# Swapping side chains on a minibinder for UPF0102 protein Kalk_17355

Our target is UPF0102 protein Kalk_17355, from Gammaproteobacteria.

Target sequence: MNSTTGKPLTARKQAGNQAEELAKEYLARHGLGFCESNFQCKTGEIDLIMKDGEMLVFVEVRYRAETRHGSPLDTVTPSKQRKLIRTASYFLQQHFGDRWPPCRFDVVGISGELDNQPQVQWVPSAFY

Starting minibinder: MREITKKEIKEALIDAAVALNADPGNEDAVLKREMGKHENPFVKLLLVPLKDEYRASDANTEAEARELAREFFREQVDQ

Predicted starting complex, target first:
Amino acid sequence: MNSTTGKPLTARKQAGNQAEELAKEYLARHGLGFCESNFQCKTGEIDLIMKDGEMLVFVEVRYRAETRHGSPLDTVTPSKQRKLIRTASYFLQQHFGDRWPPCRFDVVGISGELDNQPQVQWVPSAFY
Amino acid sequence: MREITKKEIKEALIDAAVALNADPGNEDAVLKREMGKHENPFVKLLLVPLKDEYRASDANTEAEARELAREFFREQVDQ
Repeated sequence: MNSTTGKPLTARKQAGNQAEELAKEYLARHGLGFCESNFQCKTGEIDLIMKDGEMLVFVEVRYRAETRHGSPLDTVTPSKQRKLIRTASYFLQQHFGDRWPPCRFDVVGISGELDNQPQVQWVPSAFY
Repeated sequence: MREITKKEIKEALIDAAVALNADPGNEDAVLKREMGKHENPFVKLLLVPLKDEYRASDANTEAEARELAREFFREQVDQ
């Protein structure tokens, strides 16, 4: 049985929001521009949308309190990937119509204590 | 990497479905080959669920495969 009750729900949501801000800051320090956070539509949601030059970068942010050696990509299921694709398609149609800029999907894993030098794992082009 | 049009995505999906129909029973190998034809991540990512939809379907003619791909495109891309 998988227990998700180790921490209160509001603390988990706050940690998730803080992790997303850290991911945005980390990617910005590495030269990506910010476009939008928490894009939502009928098909799903995207945590961060960034730009790397002309390339749009759709970012999934994963947070864990403990540090790990594995890839954060291991926690992005095929079902989640499909939702991300569908949601990204909606975003691209809305903003660009029928001619879409180059794009990619990245995963950023954040682990450890968010207030004390958390570990950041950035997997560019994570789904390929 | 270049821009891509929805028409180009649609044609890539149709071509992949035709390839799946042409080589029944070898869907995983066909998927790998078709993914190798494209650099665009959207196309590559869409090919995985397309193969799954094809495998679950009753499509067994080229025309049926093409129509499956067109419906898949409408549901996943052309919303």

Every structure and outcome here is a computed prediction, with nothing measured at the bench.

## p.Ile9Tyr

The modeled complex suggests that p.Ile9Tyr greatly loosens binding relative to the starting design, which we keep. Ile9, in the binder's first helix, rests against target Trp100. With tyrosine, no reliable pose emerges, perhaps because the larger ring cannot fit.

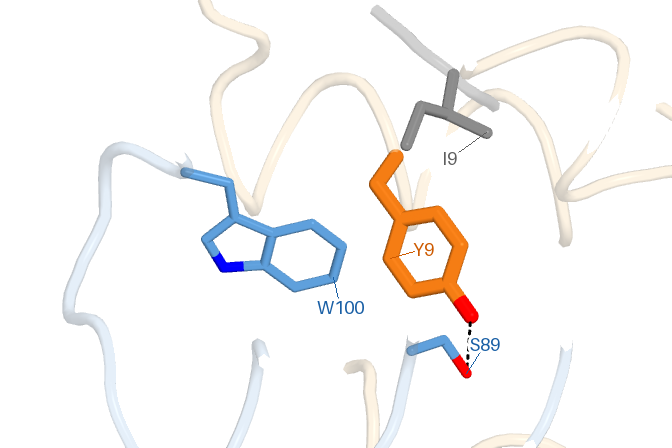
Here is p.Ile9Tyr, with the old side chain gray, the new one orange, and target Ser89 and Trp100 blue. The close-ups each come from a single predicted structure, whose polar contacts are dashed; a bond that most other predictions lack is treated as absent in the text.

## p.Ile4Ala + p.Pro41Ile

With p.Ile4Ala + p.Pro41Ile, the binder likely ranks below the starting design, which stays. Loop position 4 keeps its backbone hydrogen bond to target Trp100. In helix 3, Ile41 packs against target Cys103 and Tyr128, which proline only grazed, but binder Glu3 and Leu45 lose packing. Either swap could be responsible.

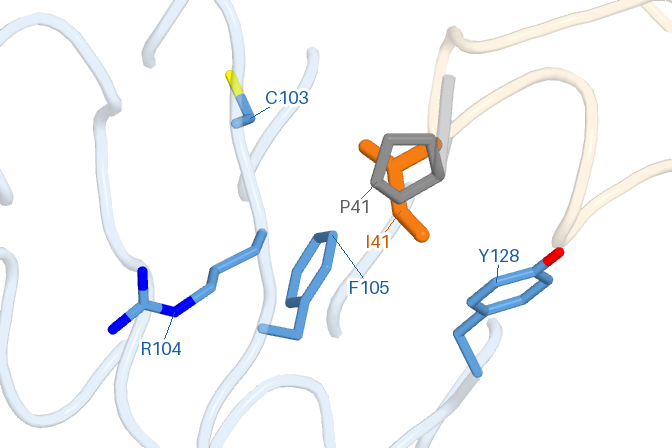
We see p.Pro41Ile beside target Cys103, Arg104, Phe105 and Tyr128.

## p.Gln76Met

When p.Gln76Met is applied, predicted binding strengthens greatly, making this mutant the best design so far. Gln76, in the binder's fourth helix, offered only a backbone hydrogen bond to target Ser89. Methionine keeps that and lies against target Arg82, Ile85 and Arg86. Its flexible, nonpolar chain probably suits the isoleucine and the arginines' hydrocarbon stems.

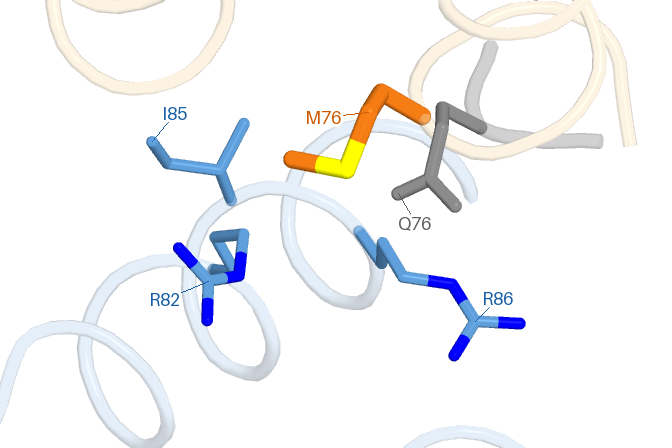
This is p.Gln76Met with target Arg82, Ile85 and Arg86.

## p.Phe42Asp

The model suggests that p.Phe42Asp binds far more weakly than the best design so far, so we drop it. Phe42, in binder helix 3, nestles among target Ile85, Trp100 and Cys103. Aspartate instead touches target Pro102 and hydrogen-bonds to the Cys103 backbone, apparently poor compensation for replacing a ring with a charge in greasy surroundings.

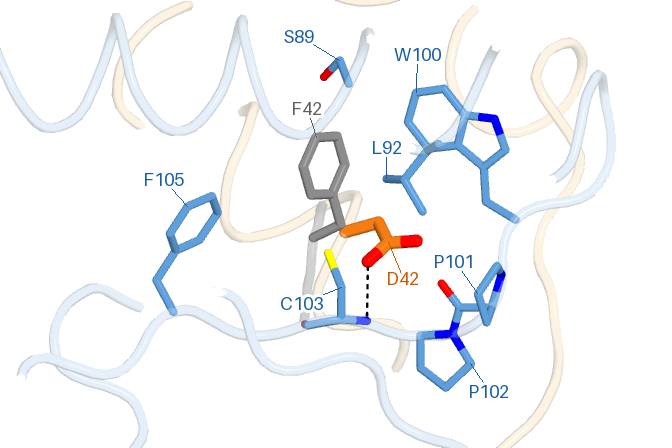
Around p.Phe42Asp we see target Leu92, Trp100, Pro102, Cys103 and Phe105.

## p.Val77Ile

With p.Val77Ile, the binder likely ranks alongside the best design so far, and valine stays. Both side chains pack against target Trp100 from binder helix 4. The extra carbon seems to fit without adding anything useful.

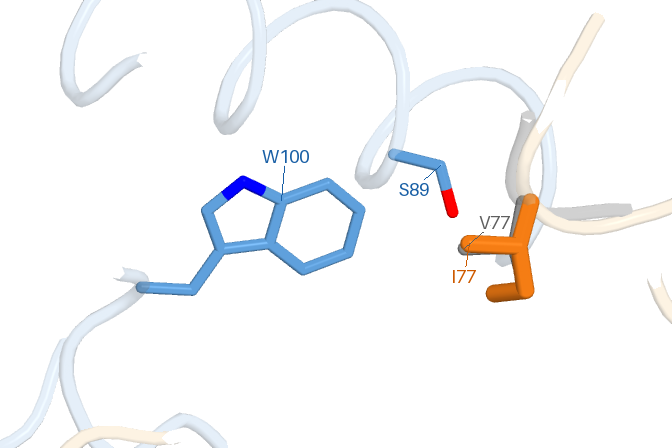
Here p.Val77Ile appears with target Ser89 and Trp100.

## p.Ile4Gly

When p.Ile4Gly is applied, predicted binding weakens sharply, so we keep isoleucine. The backbone hydrogen bond to target Trp100 survives, and the local contacts do not explain the drop. Glycine may leave the binder's loop too floppy, and the earlier mutant with alanine here also fell back.

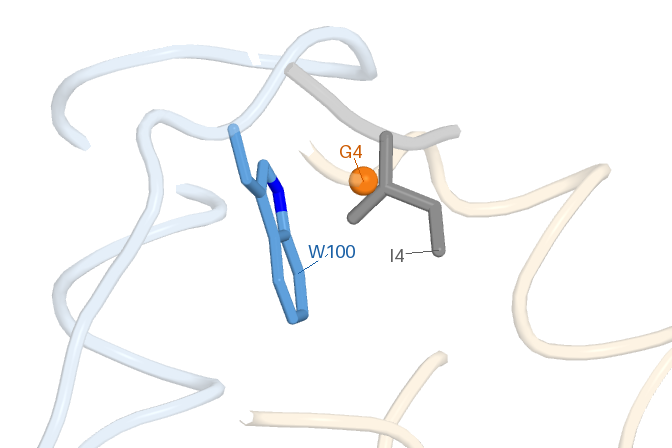
This view shows p.Ile4Gly and target Trp100.

## p.Val48Ala

The modeled complex suggests that p.Val48Ala leaves binding about unchanged, and the best design so far stands. Valine, in binder helix 3, only brushes target Phe127, and alanine makes no lasting contact. There was presumably little to lose.

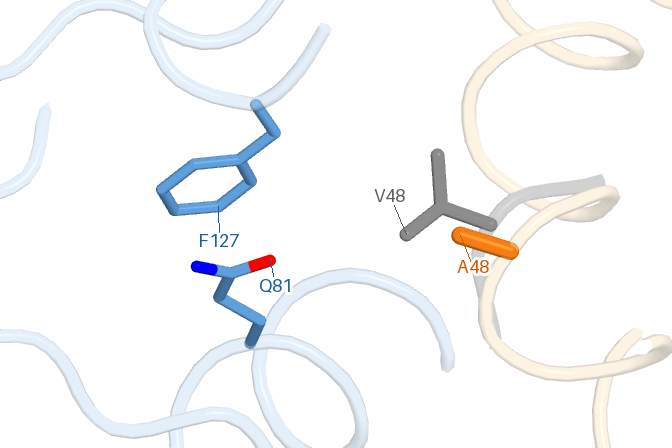
We see p.Val48Ala with target Gln81 and Phe127.

## p.Lys6Ala + p.Gln79Ser

With p.Lys6Ala + p.Gln79Ser, the binder likely ranks far below the best design so far, so neither swap stays. Lys6, in helix 1, hydrogen-bonds to target Gln93 and leans on Trp100, whereas alanine makes only a backbone bond to target Asp98. At the binder's tail, serine gives up Gln79's packing and hydrogen bond with target Arg86. This mutant cannot separate the two losses.

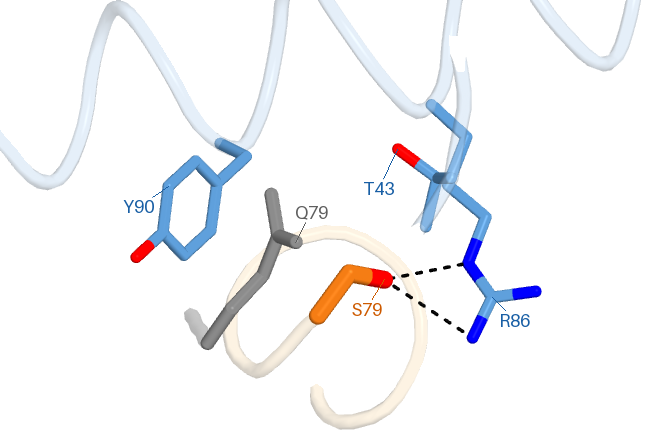
With the old binder overlaid on the new pose, p.Gln79Ser appears beside target Thr43, Arg86 and Tyr90.

## p.Leu46Ile + p.Gln79Ala

When p.Leu46Ile + p.Gln79Ala is applied, predicted binding holds roughly steady, and we adopt neither swap. In binder helix 3, Ile46 packs against target Ile85, which leucine scarcely reached, while Ala79 lets go of target Arg86. Unless these effects cancel, Gln79 is dispensable, which casts suspicion on the loss of Lys6 in the previous mutant.

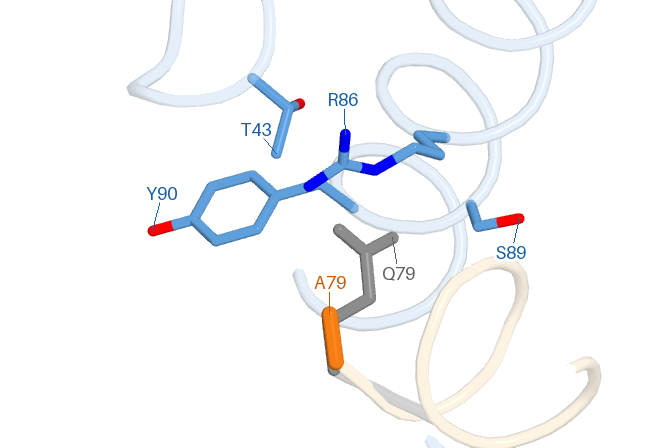
Here is p.Gln79Ala with target Thr43, Arg86, Ser89 and Tyr90.

## p.Val48Ile + p.Val77Lys

The model suggests that p.Val48Ile + p.Val77Lys greatly loosens binding, so the best design so far stands. Binder Ile48 makes no stable contact. Lys77 abandons target Trp100 and merely skims Tyr90 and Gln93, while neighboring binder Met76 loses its packing. Since position 48 tolerated alanine, a charge at nonpolar position 77 is the likelier cause, though it is not tested alone.

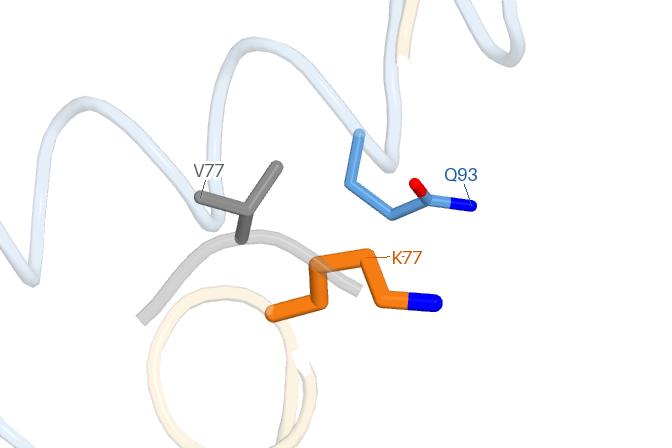
With the old binder overlaid on the new pose, p.Val77Lys appears beside target Gln93.

## p.Met35Ala + p.Gln79Ile

With p.Met35Ala + p.Gln79Ile, the binder likely ranks level with the best design so far, which we retain. Shortening Met35, in helix 2, removes its contact with target Tyr128. Ile79 loses the hydrogen bond to target Arg86 but packs against that residue and Tyr90. Either both positions matter little, or a gain offsets a loss.

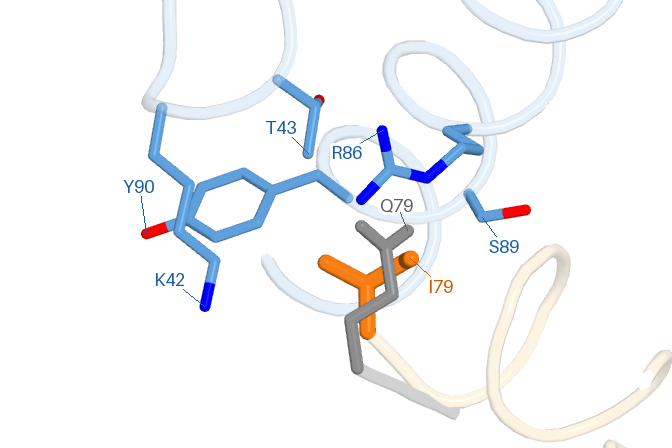
This is p.Gln79Ile with target Thr43, Arg86, Ser89 and Tyr90.

## p.Glu3Trp + p.Leu45Ala

When p.Glu3Trp + p.Leu45Ala is applied, predicted binding strengthens, and both swaps join Met76 in the best design so far. In the binder's opening loop, Glu3 formed a salt bridge with target Arg99 and touched Trp100. Tryptophan trades the bridge for broad packing across target Phe96, Arg99, Trp100 and Pro101. In helix 3, Ala45 keeps leucine's contact with target Phe105 but loses Phe127. The big ring is a tempting explanation, but the swaps arrive together.

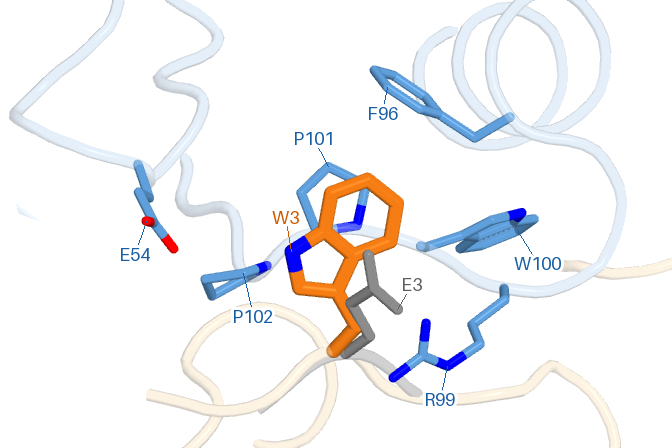
We see p.Glu3Trp among target Phe96, Arg99, Trp100 and Pro101.

## p.Arg2Lys + p.Trp3Tyr

The modeled complex suggests that p.Arg2Lys + p.Trp3Tyr makes little difference to binding, so the best design so far stays. Binder Lys2, like arginine, hardly reaches target Pro102. Tyr3 covers much the same surface as tryptophan, exchanging target Phe96 for Pro102. Both swaps conserve the chemistry, which may explain the tie.

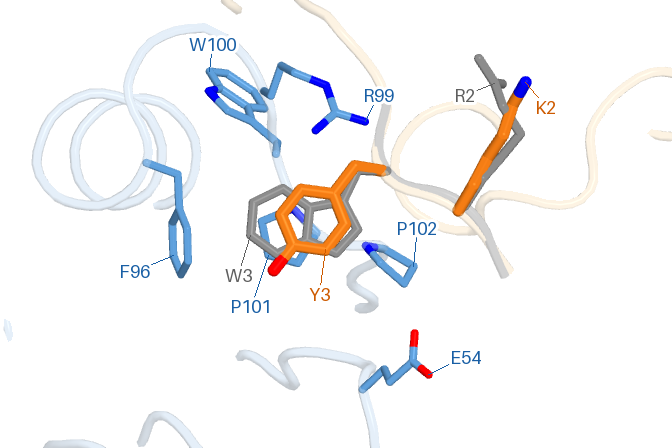
Here p.Arg2Lys + p.Trp3Tyr appears with target Phe96, Arg99, Trp100, Pro101 and Pro102.

## p.Trp3Gln

With p.Trp3Gln, the binder likely ranks alongside the best design so far, and tryptophan stays. Glutamine retains only the contact with target Trp100, so the ring's broad packing appears unnecessary. The earlier gain may instead reflect removing glutamate's charge, near target Glu54, or shortening binder Leu45.

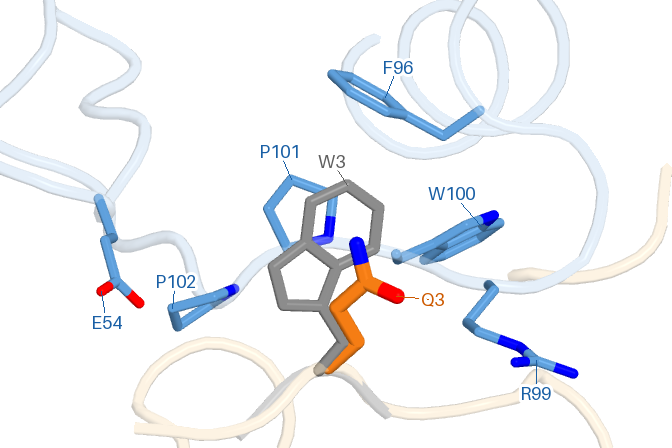
This view shows p.Trp3Gln with target Glu54, Phe96, Arg99 and Trp100.

## p.Met1Phe

When p.Met1Phe is applied, predicted binding stays much the same, and we keep methionine. Either residue at the binder's tip lies against target Met55 and Pro102, a patch that seems equally content with a nonpolar chain or a ring.

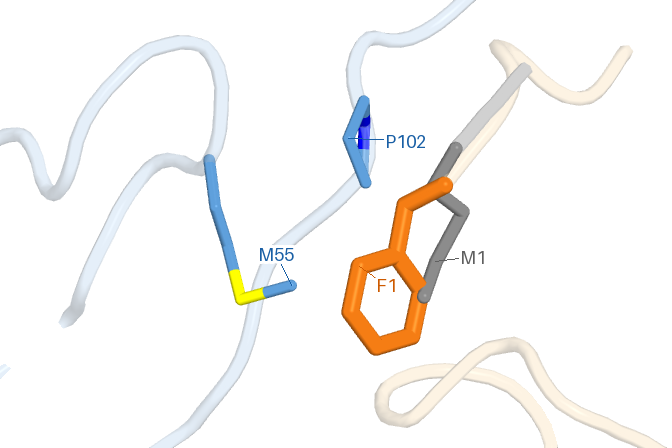
Here is p.Met1Phe with target Met55 and Pro102.

## p.Phe42Tyr

The model suggests that p.Phe42Tyr binds about as well as the best design so far, so phenylalanine remains. Tyrosine preserves the packing against target Leu92, Trp100, Cys103 and Phe105, and the backbone bond to Cys103. It gains a hydrogen bond to target Ser89 but loses Ile85. Recalling aspartate, we can infer that the ring is what counts.

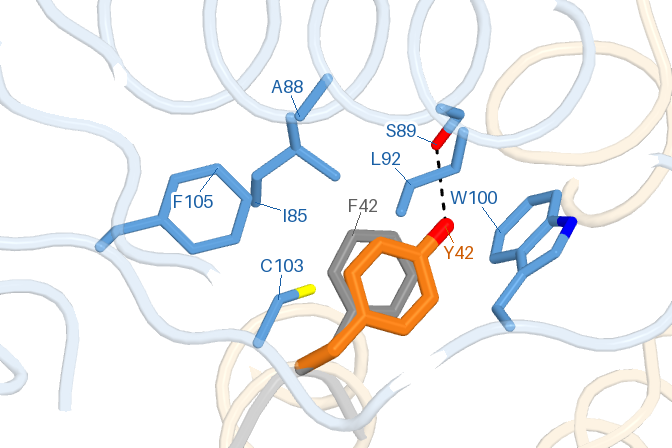
We see p.Phe42Tyr among target Ile85, Ser89, Leu92, Trp100, Cys103 and Phe105.

## The final design

The overall best carries p.Glu3Trp + p.Leu45Ala + p.Gln76Met. It is predicted to bind far better than the starting design, with a confidently modeled interface.

Final sequence: MRWITKKEIKEALIDAAVALNADPGNEDAVLKREMGKHENPFVKALLVPLKDEYRASDANTEAEARELAREFFREMVDQ

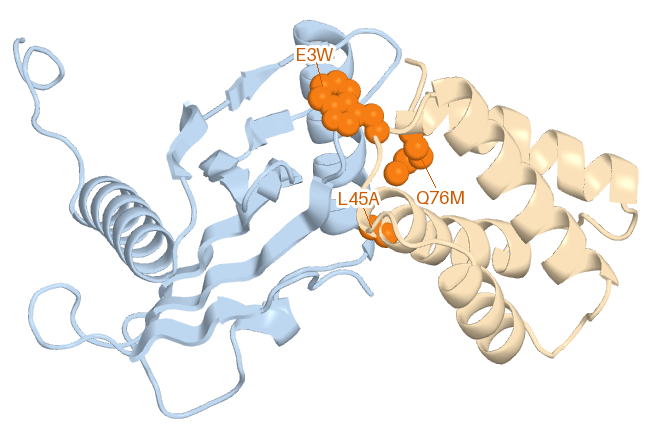
The whole complex shows the target in pale blue, the binder in pale orange, and side chains changed from the start as orange spheres.

## What this target wants

The predictions favor a binder that covers the nonpolar surface around target Trp100. That means an aromatic ring at binder position 42 and branched aliphatic residues at 9 and 77. They also favor methionine at 76, lying along target Arg82, Ile85 and Arg86, our clearest gain from a single swap.

Near the binder's start, they favor keeping Ile4, whose backbone pairs with target Trp100, and probably Lys6, which reaches target Gln93 and Asp98. An uncharged residue at 3 together with alanine at 45 does well, though their shares are unresolved. Binder positions 1, 2, 35, 46, 48 and 79 look more forgiving, mostly on the evidence of paired swaps.

The predictions warn against tyrosine at 9, glycine at 4, aspartate at 42 and probably lysine at 77. And a longer list of contacts, as position 3 shows us, need not mean tighter predicted binding.